User: The site I'm trying to cover on this target is awkward because it is two surfaces in one. Leu18, Leu37, Leu38 and Tyr44 offer greasy contact, but Glu14, Lys17, Asp21 and Lys25 put charge among them, and Asn39 and Thr40 sit on a polar loop. A binder has to bury the first kind without stranding the second. The target is the elongation factor SelB fourth winged-helix domain-containing protein from Clostridia, and the binder is a nanobody. Both are numbered sequentially along the chains shown.

Target sequence: MLKTRILEKNCYEEAKKLIYDYIKKNGSITAAQWRDLLNTSRKYAVALLENFDSIKLTKRIDDKRVLQD

Starting nanobody: QVQLQESGGGLVQAGGSLRLSCAASERSLYRYDFGWFRQAPGREREFLAQIRWFGGSTYYAESVKDRTTISRDNAKNTVYLEMNNLNADDTGIYFCAARDLLNPDSGGRYDYWGQGTQVTVSS

Modelled complex:
């Protein structure tokens, strides 16, 4: 579960921009790539990916995410 | 592509401190991790410190962690290295480096490097 705080909200928006730009450039991202990119816990990295899926920013296809049109 | 320029090097007395700056050409630092490295004569380039984009996390080489601080000021597009209690082993060329978070093909290495600034510690 993501905690909602001013600091986490700022990091959330920055993470959202980063994943968008990454996928736009590279086509897709895996959960492992995302965790390494953030250098954070697996639980937190996956929670962000699930949030991005839920807001329809990303879509999970097999073992990776792509941008949701 | 980001361009990096170090400053603040020079002659420092043993027991003293260094304060280095690394000016980055891009205004947005959100897509880069930054690191400081050094190279002493006849030795391999050595990692000193990294500041990550996400959350501002910092990581330090064990050999210097007790006397070293990396920081950044996004408004000035500048990354800093402070190191205290210098000794002769700290003499060398200090490099600022940036890793582009959007480039998976770099193999996790730093993509962009400054020219370096010489630090000489006298006894």
């Amino acid at each position: 579960m993501l905690k909602t705080r001013i600091l986490e909200k700022n990091c959330y928006e920055e993470a959202k921009k980063l994943i968008y730009d990454y996928i736009k450039k590279n086509g897709s991202i895996t959960a492992a790539q995302w965790r390494d990119l953030l250098n954070t816990s697996r639980k937190y990295a996956v929670a962000l990916l699930e949030n991005f899926d839920s807001i329809k920013l990303t879509k999970r296809i097999d073992d990776k995410r792509v941008l949701q049109d | 592509q980001v361009q990096l320029q170090e400053s603040g090097g020079g002659l420092v007395q043993a027991g003293g401190s260094l304060r280095l700056s690394c000016a980055a050409s891009e205004r947005s630092l959100y897509r880069y991790d930054f690191g400081w490295f050094r190279q002493a004569p006849g030795r391999e380039r050595e990692f000193l410190a990294q500041i990550r984009w996400f959350g501002g996390s910092t990581y330090y080489a064990e050999s210097v962690k007790d006397r070293t601080t990396i920081s950044r000021d996004n408004a000035k597009n500048t990354v800093y290295l402070e190191m205290n209690n210098l000794n002769a082993d700290d003499t060398g060329i200090y490099f600022c480096a940036a890793r582009d978070l959007l480039n998976p093909d770099s193999g996790g290495r730093y993509d962009y490097w400054g020219q370096g600034t010489q630090v000489t510690v006298s006894s």

What holds the starting design in place?

Expert: All three CDR loops. In CDR1, Tyr30 packs against the target's Lys17 and Leu18 and hydrogen-bonds to Asp21. In CDR2, Arg52 hydrogen-bonds to the backbone of Asp36 and Leu37, while Trp53 and Phe54 cover greasy ground around Leu18 and Leu38. In CDR3, Leu101, Leu102 and Pro104 reach Leu37, Tyr22 and Asn26. Every structure and every binding outcome we discuss is a computed prediction, with no laboratory measurement behind it. The starting design is our first baseline.

User: Start with L102N in CDR3. Leu102 packs on the target's Asp21 and Tyr22, and its backbone hydrogen-bonds to Lys25 and Asn26. If that variant were made, would it be predicted to lose grip on the target?

Expert: Yes, its predicted grip loosens, so the baseline keeps Leu102. The model settles on no trustworthy placement for the variant, which leaves no new contacts to read. A likely reason is that asparagine is polar and gives up the greasy surface leucine lays against Tyr22.

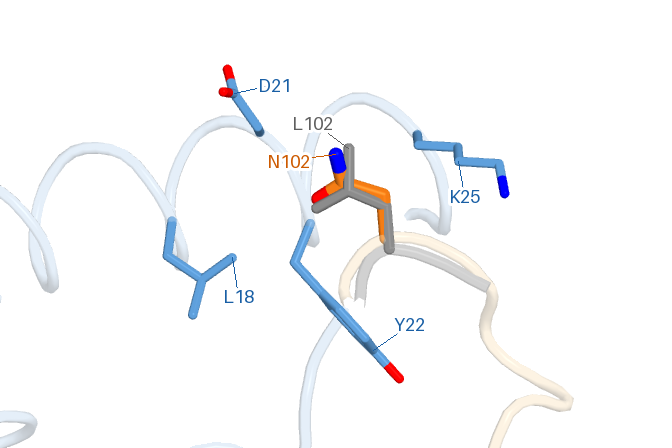
L102N laid onto the earlier design's pose, with the old side chain in gray, the new one in orange, and the target's Leu18, Asp21, Tyr22 and Lys25 in blue. These views use one predicted model apiece and draw its polar contacts as dashes; the text follows the consensus of the predictions, so the two can differ.

User: Next door, N103Y. Asn103 only grazes the target's Lys25. If the binder carried tyrosine there, would its predicted binding get stronger?

Expert: Yes, it is predicted to get stronger, and N103Y joins the baseline. Tyr103 now packs properly on Lys25, probably because a broad aromatic ring suits the long, positively charged lysine side chain. Elsewhere the changes are mixed: Ser57 gains a hydrogen bond to Asn39 and Phe54 reaches Glu14, while Phe54 loses Tyr44, Trp53 loses Glu14 and Leu101 loses Leu18.

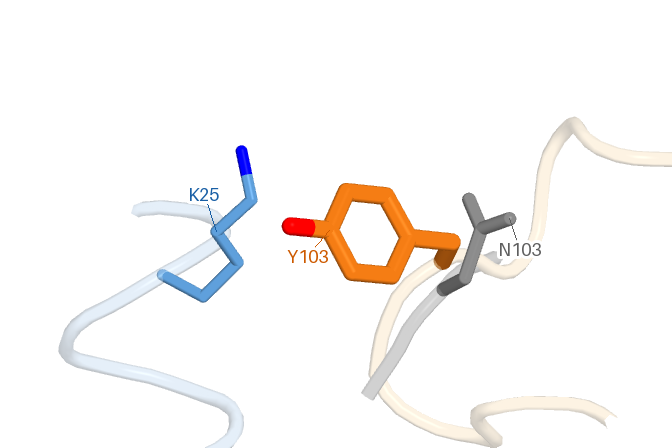
The N103Y substitution beside the target's Lys25.

User: Now CDR2, with R52W + F54L. Arg52 hydrogen-bonds to the backbone of Asp36 and Leu37, and Phe54 packs on Glu14, Ala15, Leu18 and Leu38. Is the pair expected to be affinity-enhancing or affinity-reducing?

Expert: Expected to be reducing, by a large margin, so Arg52 and Phe54 stay in the baseline. No reliable pose emerges for the variant. The pair surrenders arginine's hydrogen bonds and trims a large aromatic side chain to a smaller one, which may be why it suffers, but the two effects can't be separated here.

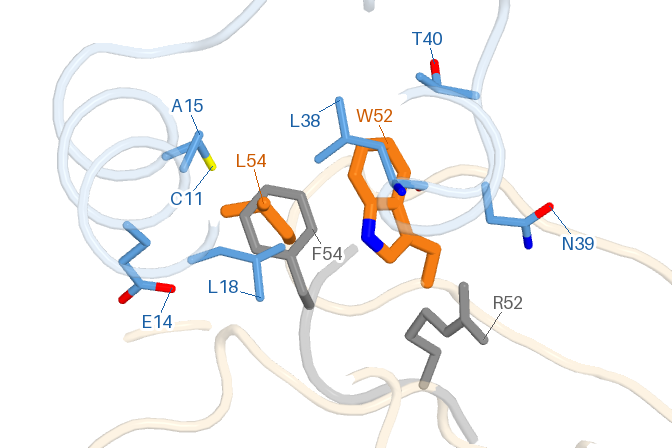
The R52W and F54L substitutions near the target's Glu14, Leu18, Leu38 and Asn39.

User: Then S57N + Y103N + D111L. Ser57 hydrogen-bonds to the target's Asn39, Tyr103 packs on Lys25, and Asp111 has no steady contact. Would ordering this give me a better predicted binder than the baseline?

Expert: No, a worse one by prediction, and the baseline is unchanged. Asn57 merely skims Asn39, without the hydrogen bond serine made. Asn103 still packs on Lys25, and Leu111 touches nothing steadily. The lost hydrogen bond may contribute, but with three substitutions made together, none can be singled out.

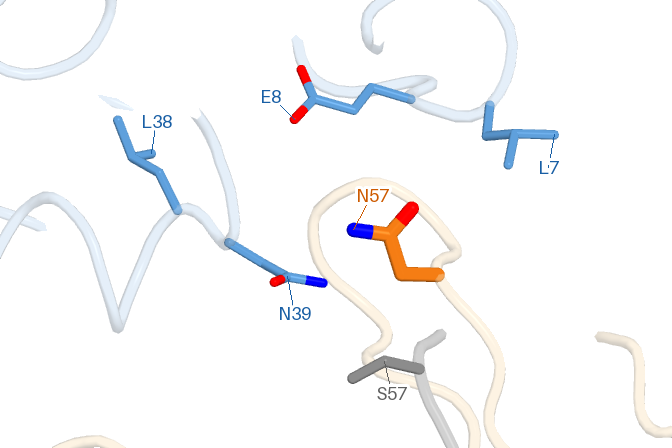
The S57N substitution near the target's Leu38 and Asn39.

User: Back to CDR2 with R52W + F54L + G55L, which is the earlier pair plus a leucine at 55. Arg52 and Phe54 touch what they did before, and Gly55 has no steady contact. Summarise the predicted binding consequence.

Expert: Enhanced predicted binding, and all three substitutions enter the baseline. Leu55 packs on Leu38, Thr40 and Tyr44, Trp52 packs on Asn39, and Leu54 covers Cys11, Glu14, Ala15 and Leu38. Ser57 also hydrogen-bonds to the backbone of Asn39. Since the pair without G55L was predicted to do badly, Leu55 makes the difference in this setting, plausibly by adding greasy surface where glycine had no side chain to offer. Whether leucine at 55 would help without the other two is untested.

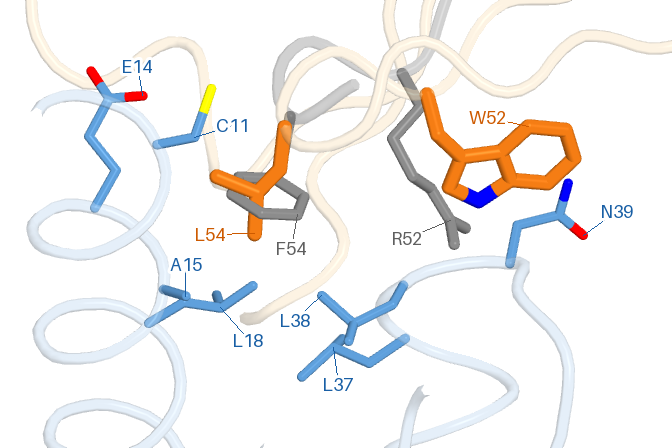
The R52W and F54L substitutions, here made together with G55L, near the target's Glu14, Ala15, Leu38 and Asn39.

User: What about D33A + Y110F? Neither Asp33 in CDR1 nor Tyr110 in CDR3 has a steady contact with the target. Does this variant bind more tightly than the baseline, by prediction?

Expert: Yes, it is predicted to bind more tightly, and both substitutions are carried forward. Ala33 and Phe110 don't touch the target either. The one recorded gain is Ser57 packing on Asn39, which is thin evidence for a cause. The contacts don't really explain the improvement, nor do they show which substitution matters.

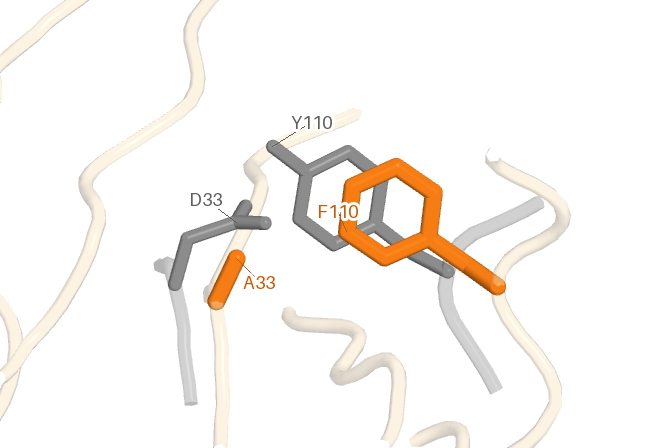
The D33A and Y110F substitutions, with no target residue close enough to be drawn.

User: S28D puts a negative charge into CDR1, at a serine with no steady target contact. Would the variant be predicted to lose grip?

Expert: No, its predicted grip stays about the same, and the baseline keeps Ser28. Asp28 makes no steady contact either, so the added charge probably sits too far from the target to count for much.

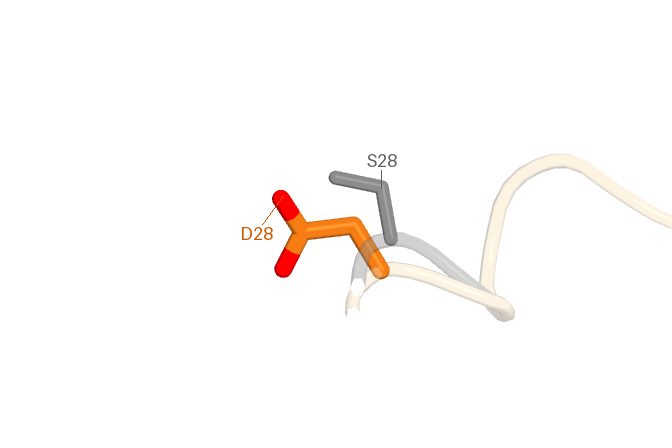
The S28D substitution, with no target residue close enough to be drawn.

User: S106T in CDR3 is a smaller change, adding one methyl group at another position without steady contact. Would predicted binding get stronger?

Expert: No, it is predicted to stay about the same, so Ser106 remains. Thr106 doesn't reach the target, and a small side-chain change away from the interface would be expected to do little.

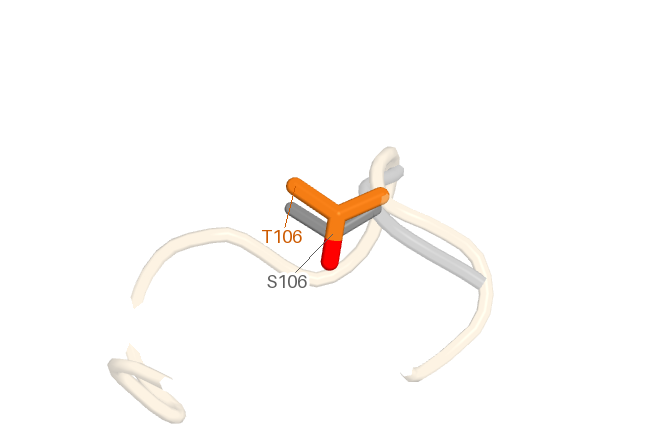
The S106T substitution, with no target residue close enough to be drawn.

User: Y30L goes to the centre of CDR1. In the baseline, Tyr30 packs on Glu14, Lys17 and Leu18 and hydrogen-bonds to Asp21. Is leucine there expected to enhance or reduce affinity?

Expert: Expected to reduce it, and heavily; Tyr30 stays in the baseline. Leu30 packs on Glu14 alone, and Ser57 stops packing on Asn39. Leucine is greasy but has neither the ring nor the hydroxyl, so it can't replace the hydrogen bond to Asp21, which likely accounts for part of the loss.

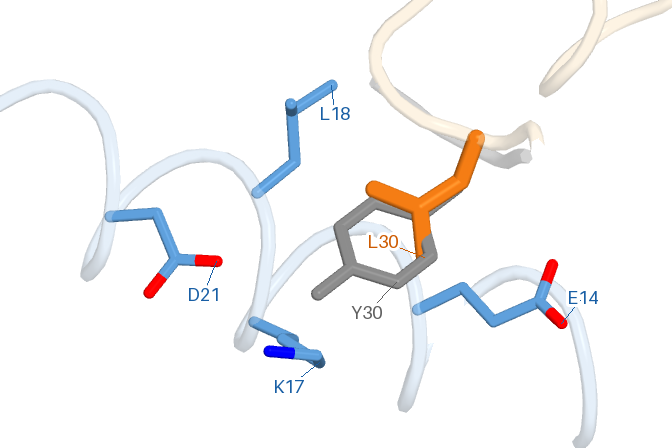
The Y30L substitution near the target's Glu14, Lys17, Leu18 and Asp21.

User: Y30P + L55Y + S57H changes two loops. Tyr30 has the contacts you just described, Leu55 packs on Leu38, Thr40 and Tyr44, and Ser57 both packs on and hydrogen-bonds to Asn39. Would this be a better predicted binder than the baseline?

Expert: No, a far worse one by prediction, and the baseline stands. The model finds no dependable pose. Proline can't supply tyrosine's ring or hydroxyl, so losing Tyr30 could be enough to do harm, but the variant doesn't reveal what Tyr55 or His57 would do alone.

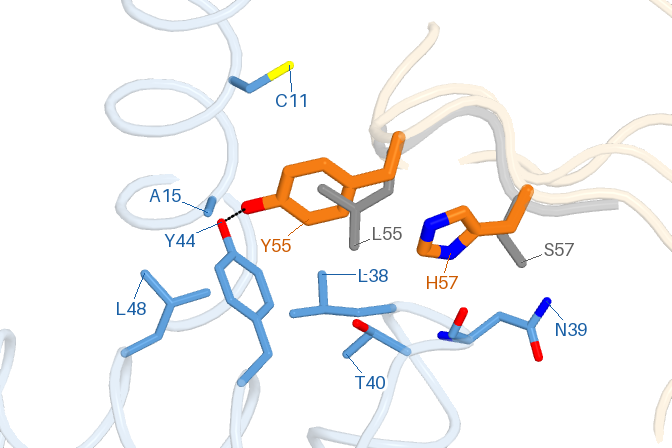
The L55Y and S57H substitutions near the target's Leu38, Asn39, Thr40 and Tyr44.

User: Y30N + P104L next. Tyr30 is as before, and Pro104 in CDR3 packs on the target's Tyr22 and Asn26. What is the predicted binding consequence?

Expert: Strongly reduced predicted binding, so neither substitution is kept. Again there is no pose worth interpreting. Asparagine is polar but smaller than tyrosine and has no ring, which fits a loss at position 30. The part played by Leu104 remains unknown.

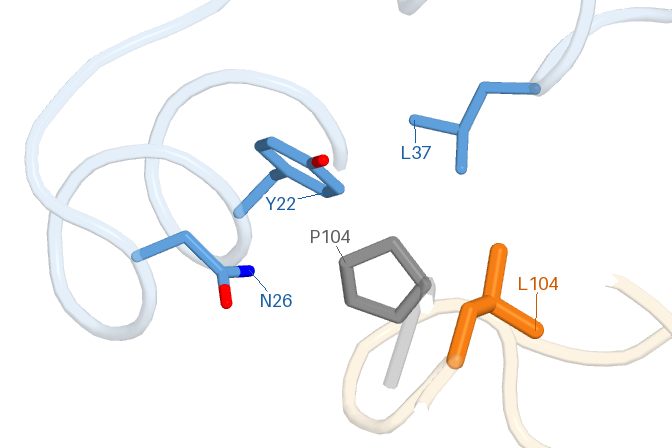
The P104L substitution laid onto the earlier design's pose, near the target's Tyr22, Asn26 and Leu37.

User: D111Q takes a negative charge off the end of CDR3, where Asp111 has no steady contact. Does it bind more tightly than the baseline, by prediction?

Expert: No, predicted binding is essentially unchanged, and Asp111 stays. Gln111 has no steady contact either, so this position seems to lie outside the working interface.

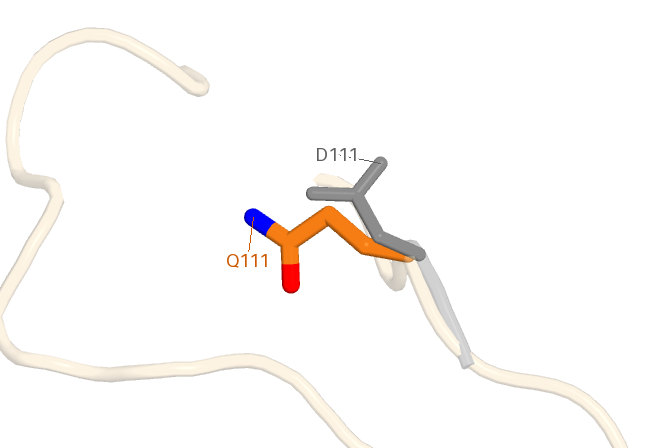
The D111Q substitution, with no target residue close enough to be drawn.

User: Y30G + L101V strips the side chain from position 30 and shortens Leu101, which packs on the target's Leu37. Would this variant be predicted to lose grip?

Expert: Yes, its predicted grip loosens, and the baseline is kept. Gly30 makes a backbone hydrogen bond to Glu14, but Tyr30's packing and its bond to Asp21 are gone. Val101 still packs on Leu37. Nearby, Leu102 gains Leu18 but loses Asp21 and its backbone bond to Asn26, and Pro104 loses Tyr22. The missing tyrosine side chain is a likely contributor, though L101V may share the blame. The drop is smaller than with Y30L, and the contacts don't say why.

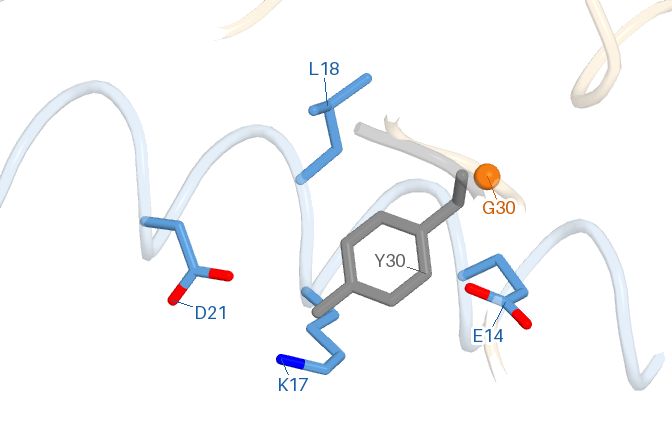
The Y30G substitution near the target's Glu14, Lys17, Leu18 and Asp21.

User: Consider R31V + L55I + P104M. Arg31 just grazes Leu18, Leu55 packs on Leu38, Thr40 and Tyr44, and Pro104 packs on Tyr22 and Asn26. If the binder carried all three, would predicted binding get stronger?

Expert: No, it is predicted to weaken a great deal, so the baseline is unchanged. Val31 does pack on Leu18, but Ile55 loses Thr40, Met104 loses Asn26, and Ser57 no longer packs on Asn39. The scattered losses may outweigh one greasy gain, and no single substitution can be held responsible.

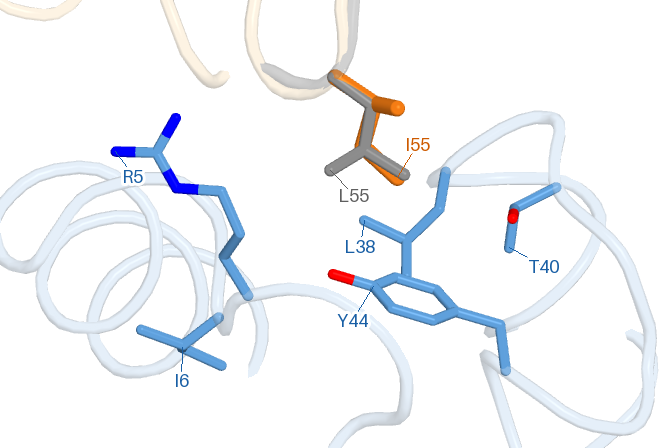
The L55I substitution near the target's Leu38, Thr40 and Tyr44.

User: W52R + L55G + Y103N puts back three of the starting residues. Trp52 packs on Asn39, Leu55 covers Leu38, Thr40 and Tyr44, and Tyr103 packs on Lys25. Is that expected to enhance or reduce affinity?

Expert: Expected to reduce it severely, and the baseline keeps all three newer residues. Arg52 recovers its hydrogen bonds to the backbone of Asp36 and Leu37 and packs on Asn39, and Asn103 hydrogen-bonds to Lys25. Gly55, however, scarcely meets Cys11, and Ser57 loses its bond to the backbone of Asn39. The polar gains apparently don't make up for the lost greasy and aromatic surface, although the shares of the three can't be divided.

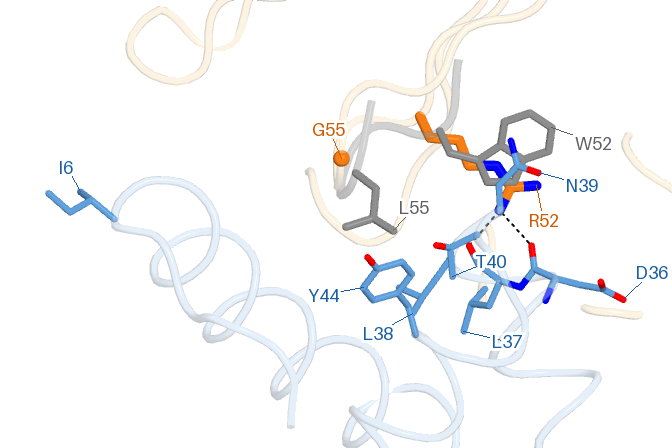
The W52R and L55G substitutions near the target's Asp36, Leu37, Leu38, Asn39 and Tyr44.

User: R31H tests position 31 by itself. Arg31 only grazes the target's Leu18. Would it give me a better predicted binder?

Expert: No, an equivalent one by prediction, so Arg31 stays. His31 grazes Leu18 in much the same way, and swapping one marginal contact for another would be expected to change little.

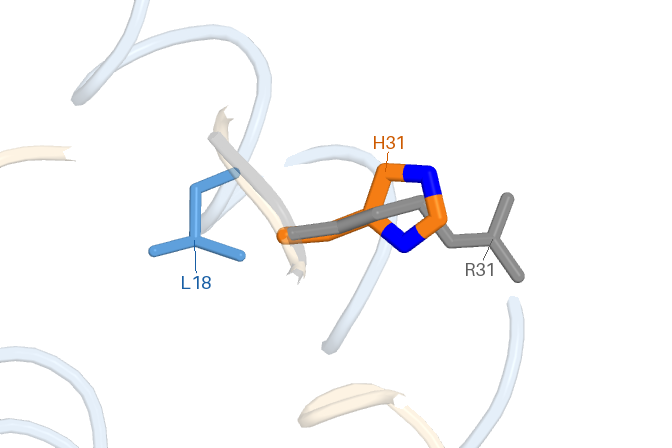
The R31H substitution near the target's Leu18.

User: And L101F + Y103F, with Leu101 packing on Leu37 and Tyr103 on Lys25. What is the predicted consequence?

Expert: Greatly reduced predicted binding, and the baseline stands. Both phenylalanines keep the packing of the residues they replace; the recorded loss is Leu102's backbone hydrogen bond to Asn26. Perhaps the bulkier Phe101 disturbs the loop, but the contacts don't settle it, and the two substitutions aren't separated.

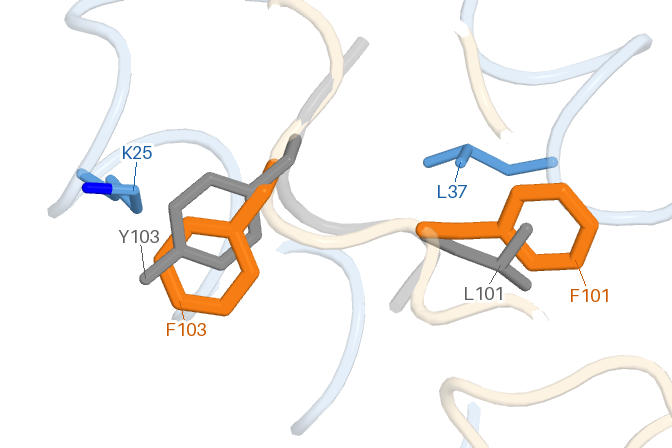
The L101F and Y103F substitutions near the target's Leu37 and Lys25.

User: So which design is the overall best, and how does it compare with the start?

Expert: It is the baseline set by D33A + Y110F, which also carries N103Y and R52W + F54L + G55L. It is predicted to bind far better than the starting design, through a confidently modelled interface.

Final nanobody: QVQLQESGGGLVQAGGSLRLSCAASERSLYRYAFGWFRQAPGREREFLAQIWWLLGSTYYAESVKDRTTISRDNAKNTVYLEMNNLNADDTGIYFCAARDLLYPDSGGRFDYWGQGTQVTVSS

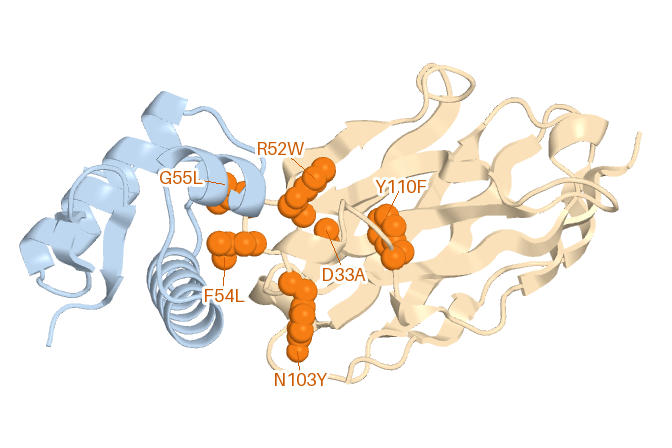
The whole final complex, with the target in pale blue, the binder in pale orange, and the side chains that differ from the start as orange spheres.

User: What does this target want from a binder, then?

Expert: The predictions favor greasy and aromatic side chains over the target's leucines and lysines, with a few well-placed polar contacts. Position 30 wants tyrosine, which combines a ring with a hydrogen bond to Asp21. Leucine alone is predicted to cost a lot there, and proline, asparagine and glycine all appear in losing combinations.

In CDR2, leucine at 55 is the clearest asset, covering Leu38, Thr40 and Tyr44, and it is what makes Trp52 and Leu54 work together. Serine at 57 serves Asn39 well, while asparagine and histidine there appear only in losing groups. In CDR3, position 102 wants leucine rather than polar asparagine, and 103 favors tyrosine against Lys25. Leu101 and Pro104 are best left alone, though their replacements were never tested singly.

Positions 28, 106 and 111 tolerate the single substitutions tried, as does 31 with histidine, so they offer little predicted leverage. What to avoid is giving up the tyrosine at 30, leaving 55 without a side chain, or trading greasy surface for polar groups at 102. The benefit of D33A + Y110F is worth keeping, but it comes without an explanation from the contacts.